The binder covers a mostly helical face of its target, the ankyrin repeat domain-containing protein of Helicobacter apodemus, where exposed phenylalanines lie among acidic side chains and neighbouring loops. The binder is a nanobody, numbered sequentially along its chain, with binding loops CDR1, CDR2 and CDR3. All structures and outcomes here come from computational prediction, and real binding may differ.

Target sequence: MNFYENDCFDEKISKEELKVAIENRDNEFVIDFLEFNKHIGWNKSDFIELKECAENCNNKEIIEAINNSGLIE

Starting binder: QVQLQESGGGLVQPGGSLRLSCSASGSLFGISRLGWYRQALGKQRELVANIAFSGRINYIDSVKGRFTISRDNAKNMVYLQMNSLKPEDTAVYFCNARTASFSPGVGPEDYWGQGTQVTVSS

Structure prediction before any mutation:
């Protein structure tokens, strides 16, 4: 499998920044991040926190994306 | 706070090739995608291709197989290789950067270069 390591932006995105993006409905970016993260190793509890954030602000698209991602199973 | 500068436009015959370059500078934190748009005389600006944070690439149908977007993160450069050019590709081409929404109440924002003219004529 060929990862796109050279296509990654040279920055780190914090859990708190992702929570703000979820609250602001920047869902395109959050979904892109979820796909990317299977290569950078955030743990299951981090994604559970993101799901809780999405639930608290009723962001159904992100709730579904996380449920379907395999990241919290 | 993102500054974008395009280069590489010009006049070319149908069937020819050009490579556009875009240099990004300034505050590059939070860029969620980079891309190329074009605007023909008298028309609205339209997407050509983009590359997302994840590396996912999208092209409009009319350029698939002919155009290739790529980037060089070490140099903060984005490229558009344009092959098999047609007269309908004639337009001003703009580099675009879009930021992620990382501040409360602040939505994604788009930043644009000044554009580079591509003219395809026999």
């Amino acid at each position: 499998m060929n990862f796109y390591e050279n296509d990654c932006f040279d920055e780190k995105i914090s859990k708190e920044e992702l929570k703000v993006a979820i609250e602001n409905r920047d869902n395109e970016f959050v979904i892109d991040f979820l796909e990317f993260n299977k290569h950078i190793g955030w743990n299951k509890s981090d994604f559970i926190e993101l799901k809780e954030c999405a639930e608290n602000c009723n962001n159904k698209e992100i709730i579904e994306a996380i449920n379907n991602s395999g990241l919290i199973e | 706070q993102v500054q974008l500068q395009e280069s590489g436009g010009g006049l070319v015959q149908p069937g020819g090739s050009l490579r556009l370059s875009c240099s990004a500078s300034g505050s590059l934190f939070g860029i969620s995608r980079l891309g190329w748009y074009r605007q023909a005389l008298g028309k609205q600006r339209e997407l050509v291709a983009n590359i997302a944070f994840s590396g996912r690439i999208n092209y409009i149908d009319s350029v698939k197989g002919r155009f290739t977007i790529s980037r060089d993160n070490a140099k903060n450069m984005v490229y558009l290789q344009m092959n098999s050019l047609k007269p309908e590709d004639t337009a001003v081409y703009f580099c675009n950067a879009r930021t992620a929404s990382f501040s409360p109440g602040v939505g994604p924002e788009d930043y644009w270069g000044q554009g580079t003219q591509v003219t395809v004529s026999s």

At the outset, the binder's CDR2 lies against target Phe29, Asp32 and their aromatic neighbours, while CDR3 runs past target Ala21, Asn24 and Asp26. Each candidate changes binder residues in the incumbent, the best design so far, and is compared with it.

The first candidate has histidine in place of Phe102 in CDR3. The predicted verdict is a greatly impaired binder. Phe102 rests against target Glu17 and Phe29, whereas the variant has no reliable placement. A more polar ring may suit this partly hydrophobic site poorly.

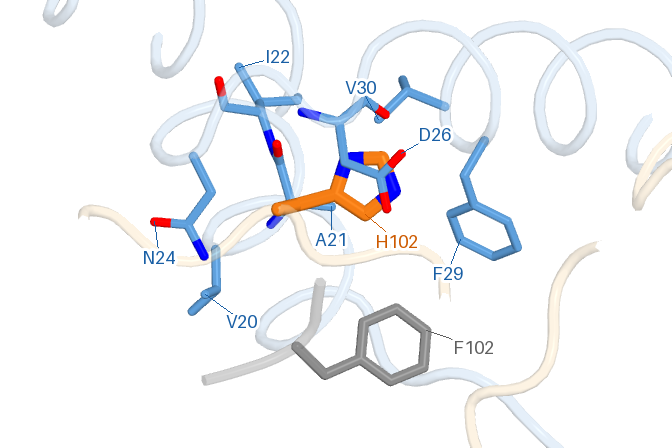
Histidine in place of Phe102, laid onto the incumbent's pose near target Ala21, Asn24 and Phe29, with the old side chain gray, the new one orange and target residues blue. Dashes in these pictures mark polar contacts in a single prediction; the discussion ignores those that don't recur across predictions.

Leucine in place of Phe102: a far better binder, by prediction. Leucine keeps the contacts with target Glu17 and Phe29, and the binder shifts. Its Ser54 gains hydrogen bonds to target Asp32 and its Arg56 meets target Phe36, while its Phe53 leaves target Phe9 and Phe36. A smaller side chain that remains hydrophobic may let the whole binder settle better. This becomes the incumbent.

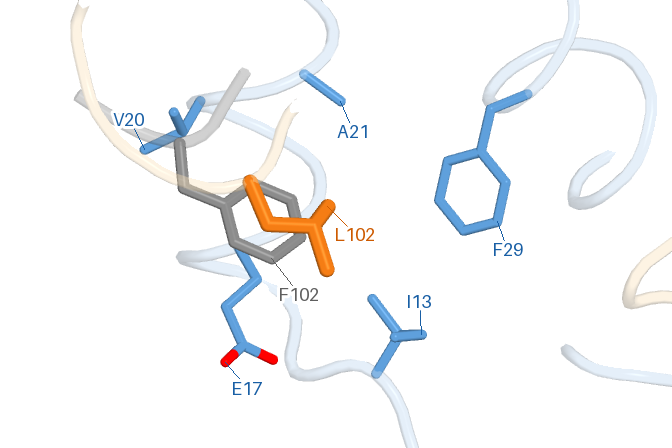
Leucine in place of Phe102, with target Glu17, Ala21 and Phe29.

The next candidate puts glutamine in place of Phe29 and asparagine in place of Arg33 in CDR1, with asparagine for Thr99 and tyrosine for Ser103 in CDR3. In simulations it binds far less favorably than the incumbent. No dependable complex emerges. The binder's Phe29 lies against target Glu11 and Glu17, and its Arg33 forms a salt bridge with target Glu28 that neutral asparagine cannot reproduce. Either loss could contribute.

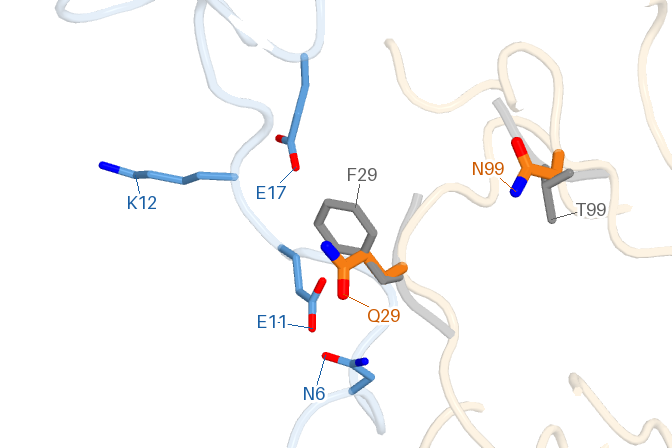
Glutamine for binder Phe29 and asparagine for Thr99, overlaid on the incumbent's pose with target Glu11 and Glu17.

Swapping in tyrosine for Arg33, aspartate for Ser101, arginine for Pro104 and threonine for Val106 is expected to leave a much weaker binder. Its position on the target is uncertain. The salt bridge to target Glu28 is again removed. In CDR3, Ser101 hydrogen-bonds to target Ala21, Asn24 and Asp26, and aspartate there would bring a negative charge beside Asp26, possibly causing repulsion.

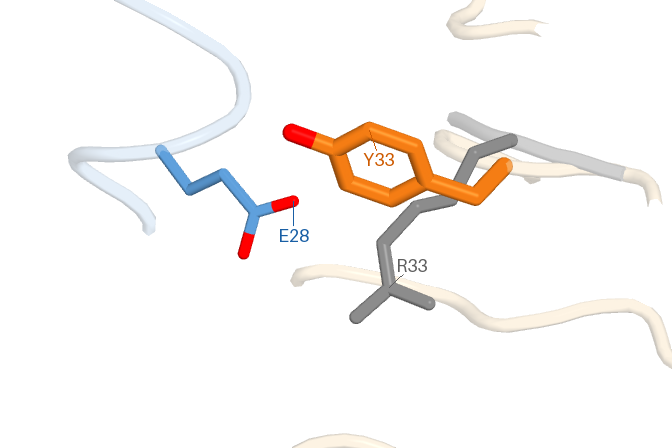
Tyrosine in place of Arg33, overlaid on the incumbent's pose with target Glu28.

If the binder takes histidine in place of Gly26 in CDR1, with serine for Thr99, valine for Ser103 and threonine for Gly105, the complex is predicted to form far less readily. The variant cannot be placed with confidence. Binder Ser103 and Gly105 make backbone hydrogen bonds to target Asn24. Losing glycine's flexibility could disturb that arrangement, though no change is tested alone.

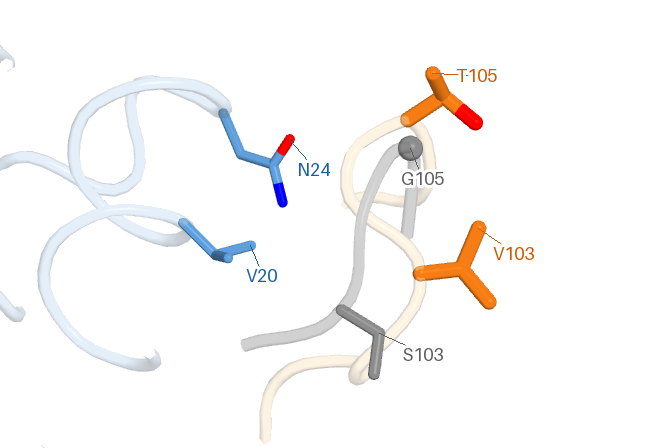
Valine for Ser103 and threonine for Gly105, overlaid on the incumbent's pose with target Val20 and Asn24.

A candidate with isoleucine in place of Leu34, aspartate for Phe53, asparagine for Ser101 and threonine for Ser103 behaves in the model as a severely compromised binder. It finds no convincing fit. In the incumbent, Leu34 touches target Phe9, and Phe53 in CDR2 covers target Ile13, Phe29 and Lys38. A charged aspartate seems ill suited to that largely hydrophobic patch, and asparagine may upset the hydrogen bonds of binder Ser101.

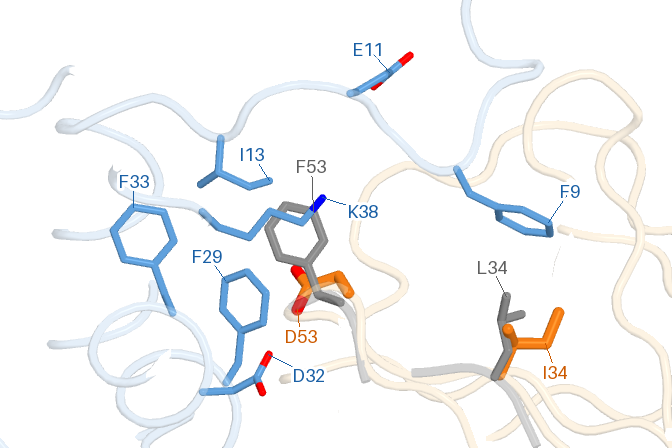
Aspartate for Phe53 and isoleucine for Leu34, overlaid on the incumbent's pose with target Phe9, Ile13 and Phe29.

Next comes phenylalanine in place of Ala52 in CDR2, with isoleucine for Ser103, alanine for Pro108 and glutamine for Glu109 in CDR3. The computed verdict is an improved binder. Where alanine only grazes target Asp32, the ring lies against both Glu28 and Asp32. Binder Ile103 keeps the backbone bond to target Asn24, while positions 108 and 109 make little or no contact. Binder Phe53 also gains target Phe33. Fuller packing around CDR2 is a plausible cause, but the credit belongs to the set, which is carried forward as the incumbent.

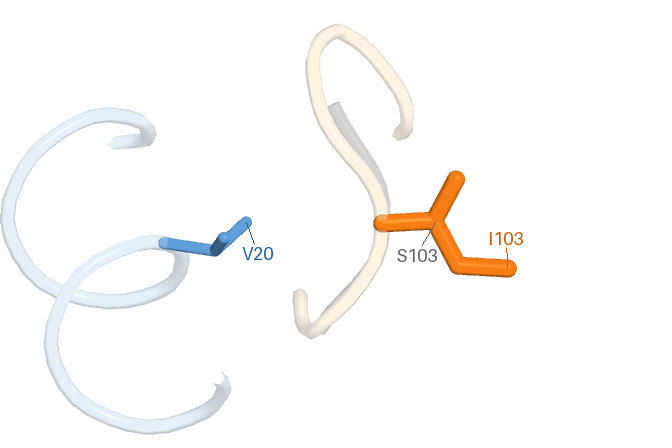
Isoleucine in place of Ser103, with target Val20.

Serine in place of the binder's Phe29: essentially no change in predicted binding. The ring now only brushes target Glu11, and serine meets target Asp10 instead, while binder Leu28 and Asn76 pick up target Asp7. An aromatic side chain appears dispensable here. The incumbent stays.

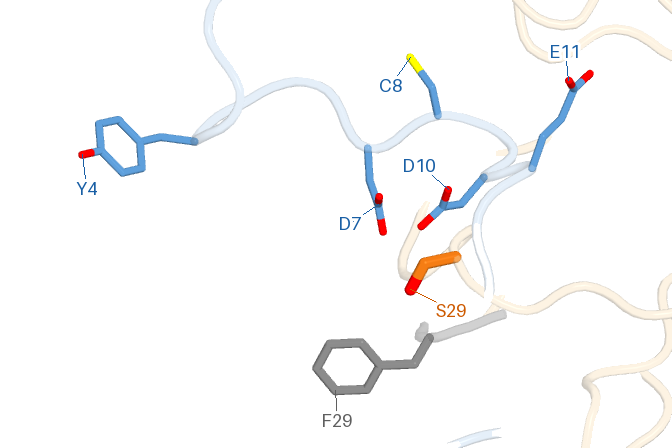
Serine in place of binder Phe29, with target Asp7, Asp10 and Glu11.

With proline in place of Phe29, arginine for both Gly30 and Phe52, and phenylalanine for Leu102, the simulated binder binds far less favorably than the incumbent. Its placement is unresolved. The changes remove the ring lying on target Glu28 and Asp32 and undo the helpful leucine, and proline may also constrain CDR1. Their separate effects are unknown.

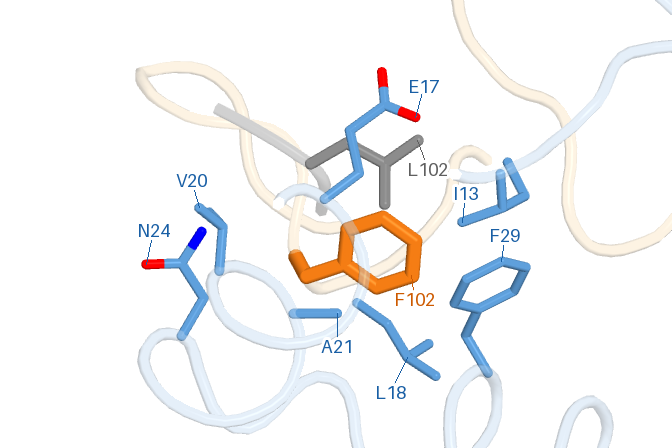
Phenylalanine in place of Leu102, overlaid on the incumbent's pose with target Glu17, Ala21 and Phe29.

Swapping in aspartate for Phe29, lysine for Arg56, isoleucine for Ala100 and tryptophan for Ile103 should, by prediction, leave a weaker binder. The aspartate sits close to the like charge of target Glu11, and lysine touches target Phe36 without arginine's salt bridge to Asp32. Binder Ile100 still meets target Phe29 and Trp103 keeps the bond to target Asn24, but the binder shifts and its Ser101 loses the backbone bond to target Ala21. Repulsion and crowding may both contribute.

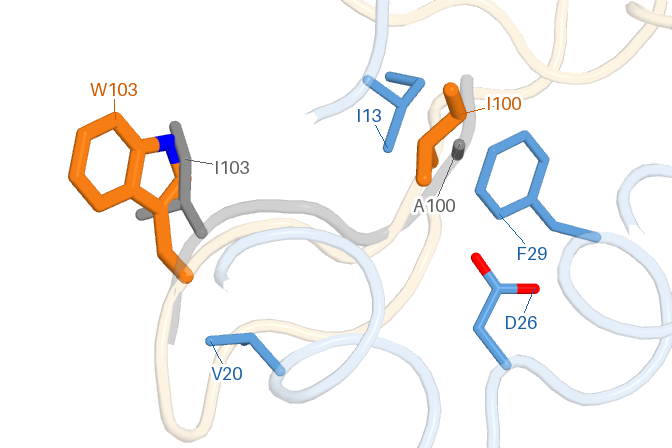
Isoleucine for Ala100 and tryptophan for Ile103, with target Val20, Asp26 and Phe29.

If isoleucine alone goes in place of Arg56 in CDR2, the modelled complex forms about as readily. The salt bridge to target Asp32 gives way to packing against target Phe36, and binder Phe53 loses target Phe33. Hydrophobic contact may offset the lost charge pair, so that salt bridge seems optional. The incumbent is retained.

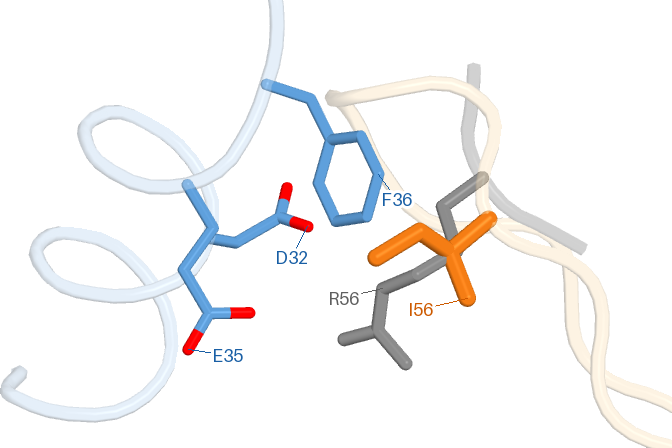
Isoleucine in place of Arg56, with target Asp32, Glu35 and Phe36.

The candidate with tyrosine in place of Ile31, lysine for Arg56, phenylalanine for Leu102 and glutamate for Pro104 behaves as a badly compromised binder in the prediction. No trustworthy arrangement appears. Ile31 in CDR1 lies on target Phe9 and Pro104 in CDR3 on target Val20. Added bulk at the former and charge at the latter could spoil these hydrophobic contacts, on top of the loss of leucine.

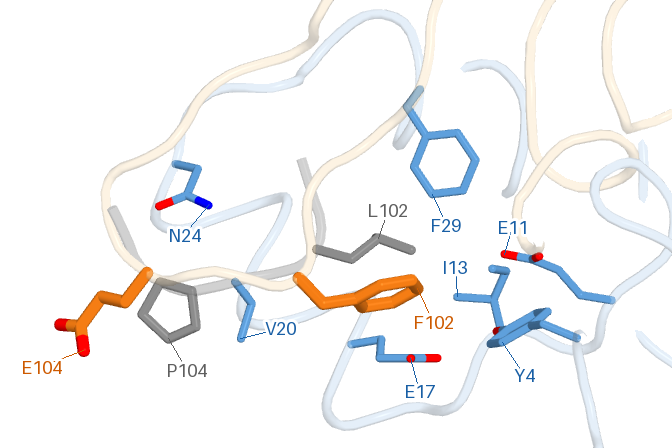
Phenylalanine for Leu102 and glutamate for Pro104, overlaid on the incumbent's pose with target Glu17, Val20 and Phe29.

Now methionine stands in place of Leu34, leucine replaces Arg56, phenylalanine replaces Leu102 and glutamate replaces Ile103. The predicted verdict is an impaired binder. Methionine loses target Phe9, and Leu56 only skims target Asp32. Binder Glu103 keeps the backbone bond to target Asn24. The restored Phe102 reaches further than leucine, adding target Ile13 and Ala21, so broader contact at one site does not guarantee a better design.

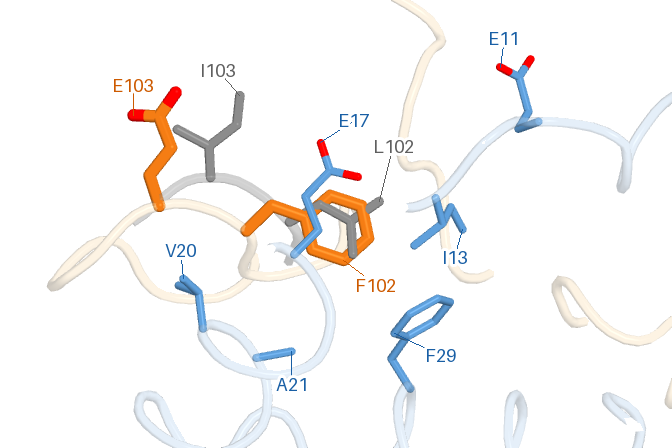
Phenylalanine for Leu102 and glutamate for Ile103, with target Ile13, Glu17, Ala21 and Phe29.

Tyrosine in place of both Phe29 and Arg33, lysine for Thr99 and serine for Gly105: a far worse binder, as computed. The model cannot settle on a complex. Once more the salt bridge to target Glu28 is removed, along with the glycine that bonds to target Asn24. Both are suspects, but neither is isolated.

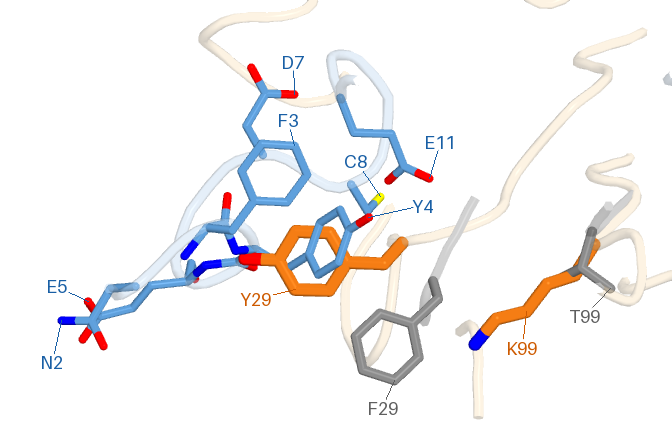
Tyrosine for binder Phe29 and lysine for Thr99, overlaid on the incumbent's pose with target Asp7 and Glu11.

In simulations, the candidate with asparagine in place of Ser54, proline for Ser101, aspartate for Pro104 and valine for Gly105 binds much less favorably than the incumbent. It has no well-defined position. Proline lacks both the hydroxyl and the backbone NH that serine can offer around target Ala21, Asn24 and Asp26. The other changes also alter binder residues touching target Asp32, Val20 and Asn24, so several anchors may suffer together.

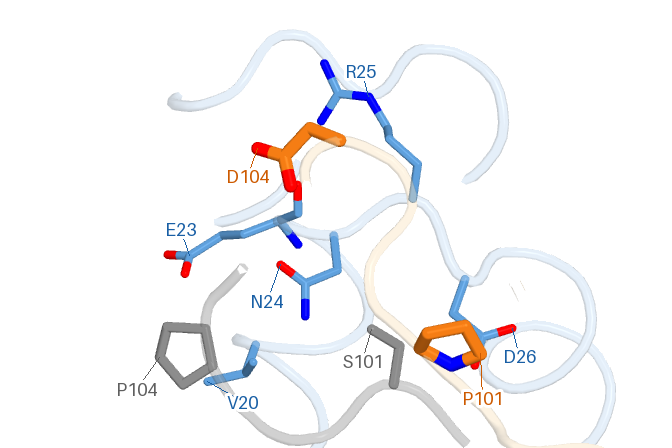
Proline for Ser101 and aspartate for Pro104, overlaid on the incumbent's pose with target Val20, Asn24 and Asp26.

Swapping in methionine for Ala100 in CDR3 is predicted to leave a far weaker binder. Methionine still touches target Phe29, but the binder moves: its Ile31 and framework Asn73 lose target Phe9, and its Phe53 loses target Phe33. The space probably suits only a small side chain, which also fits the shift seen in the candidate carrying isoleucine here.

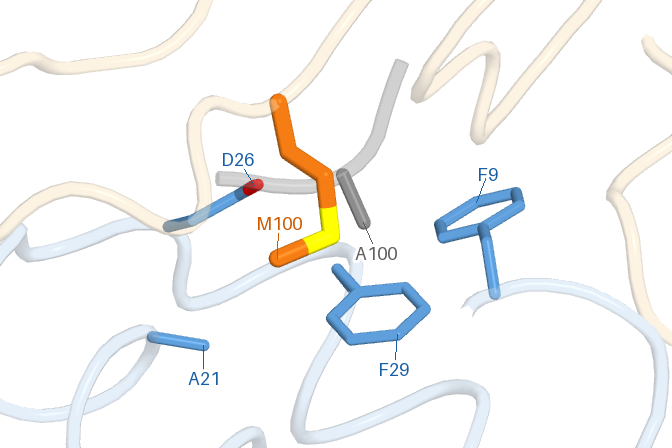
Methionine in place of Ala100, with target Phe9, Asp26 and Phe29.

If histidine goes in place of Ser54 in CDR2, the complex is expected to form far less readily. Serine hydrogen-bonds to target Asp32 through both side chain and backbone, whereas histidine keeps only the contact with target Phe36. The binder shifts, its Ile31 and Leu34 leaving target Phe9 and its Phe53 leaving target Ile13. The ring is probably too large to sit where serine does.

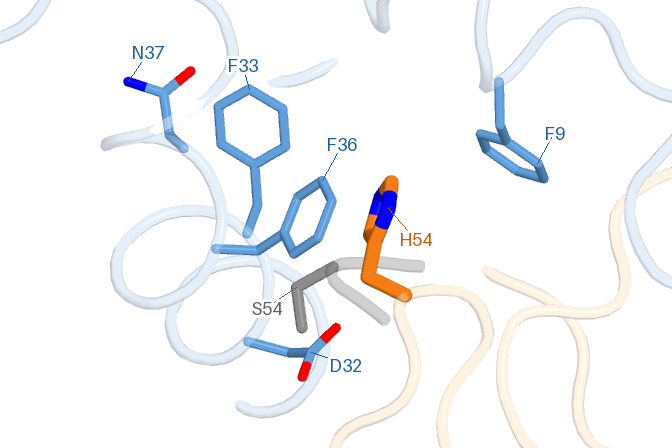
Histidine in place of Ser54, with target Asp32, Phe33 and Phe36.

A candidate with histidine in place of Arg33, asparagine for Ser54 and tryptophan for both Arg56 and Pro104 behaves in the model as a heavily compromised binder. No credible placement results. It gives up the arginines paired with target Glu28 and Asp32, replaces the closely fitted serine and puts a large ring where proline meets target Val20. The contacts cannot say which matters most.

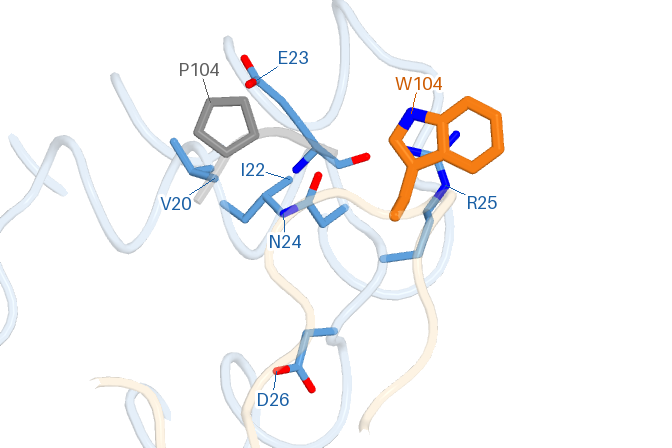
Tryptophan in place of Pro104, overlaid on the incumbent's pose with target Val20, Asn24 and Asp26.

The best design overall carries leucine in place of Phe102, phenylalanine for Ala52, isoleucine for Ser103, alanine for Pro108 and glutamine for Glu109. It is predicted to bind far better than the starting nanobody, with a confidently modelled interface.

Final binder: QVQLQESGGGLVQPGGSLRLSCSASGSLFGISRLGWYRQALGKQRELVANIFFSGRINYIDSVKGRFTISRDNAKNMVYLQMNSLKPEDTAVYFCNARTASLIPGVGAQDYWGQGTQVTVSS

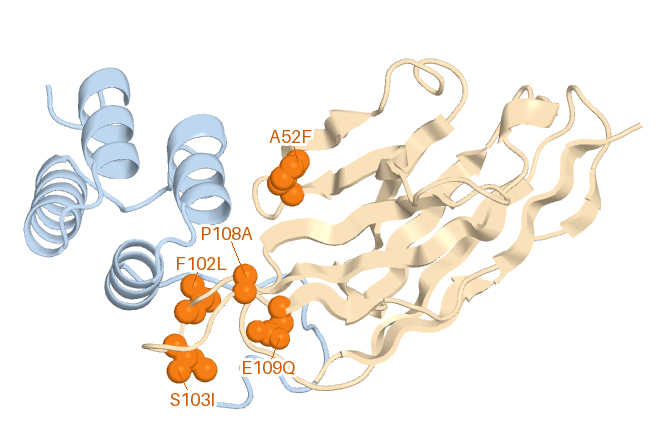
The whole final complex, with the target pale blue, the binder pale orange and side chains that differ from the start as orange spheres.

The predictions favor a close, hydrophobic fit around target Phe29: a small alanine at binder position 100, leucine in preference to phenylalanine or histidine at 102, and phenylalanine at 53. They favor serine at binder position 54 for bonding to target Asp32. The best design also lays Phe52 on target Glu28 and Asp32, and covers target Phe9 with Ile31, Leu34 and framework residues.

Binder Arg33, paired with target Glu28, and Ser101, Pro104 and Gly105, along target Val20 to Asp26, look worth keeping, though they are only ever changed in groups. There is more freedom at binder position 29, which accepts serine, and at 56, which accepts isoleucine, while varied side chains at 103 preserve the backbone bond to target Asn24. The predictions argue against extra bulk at binder positions 54 and 100 and, more tentatively, against acidic side chains beside the target's own acids or on its hydrophobic patches.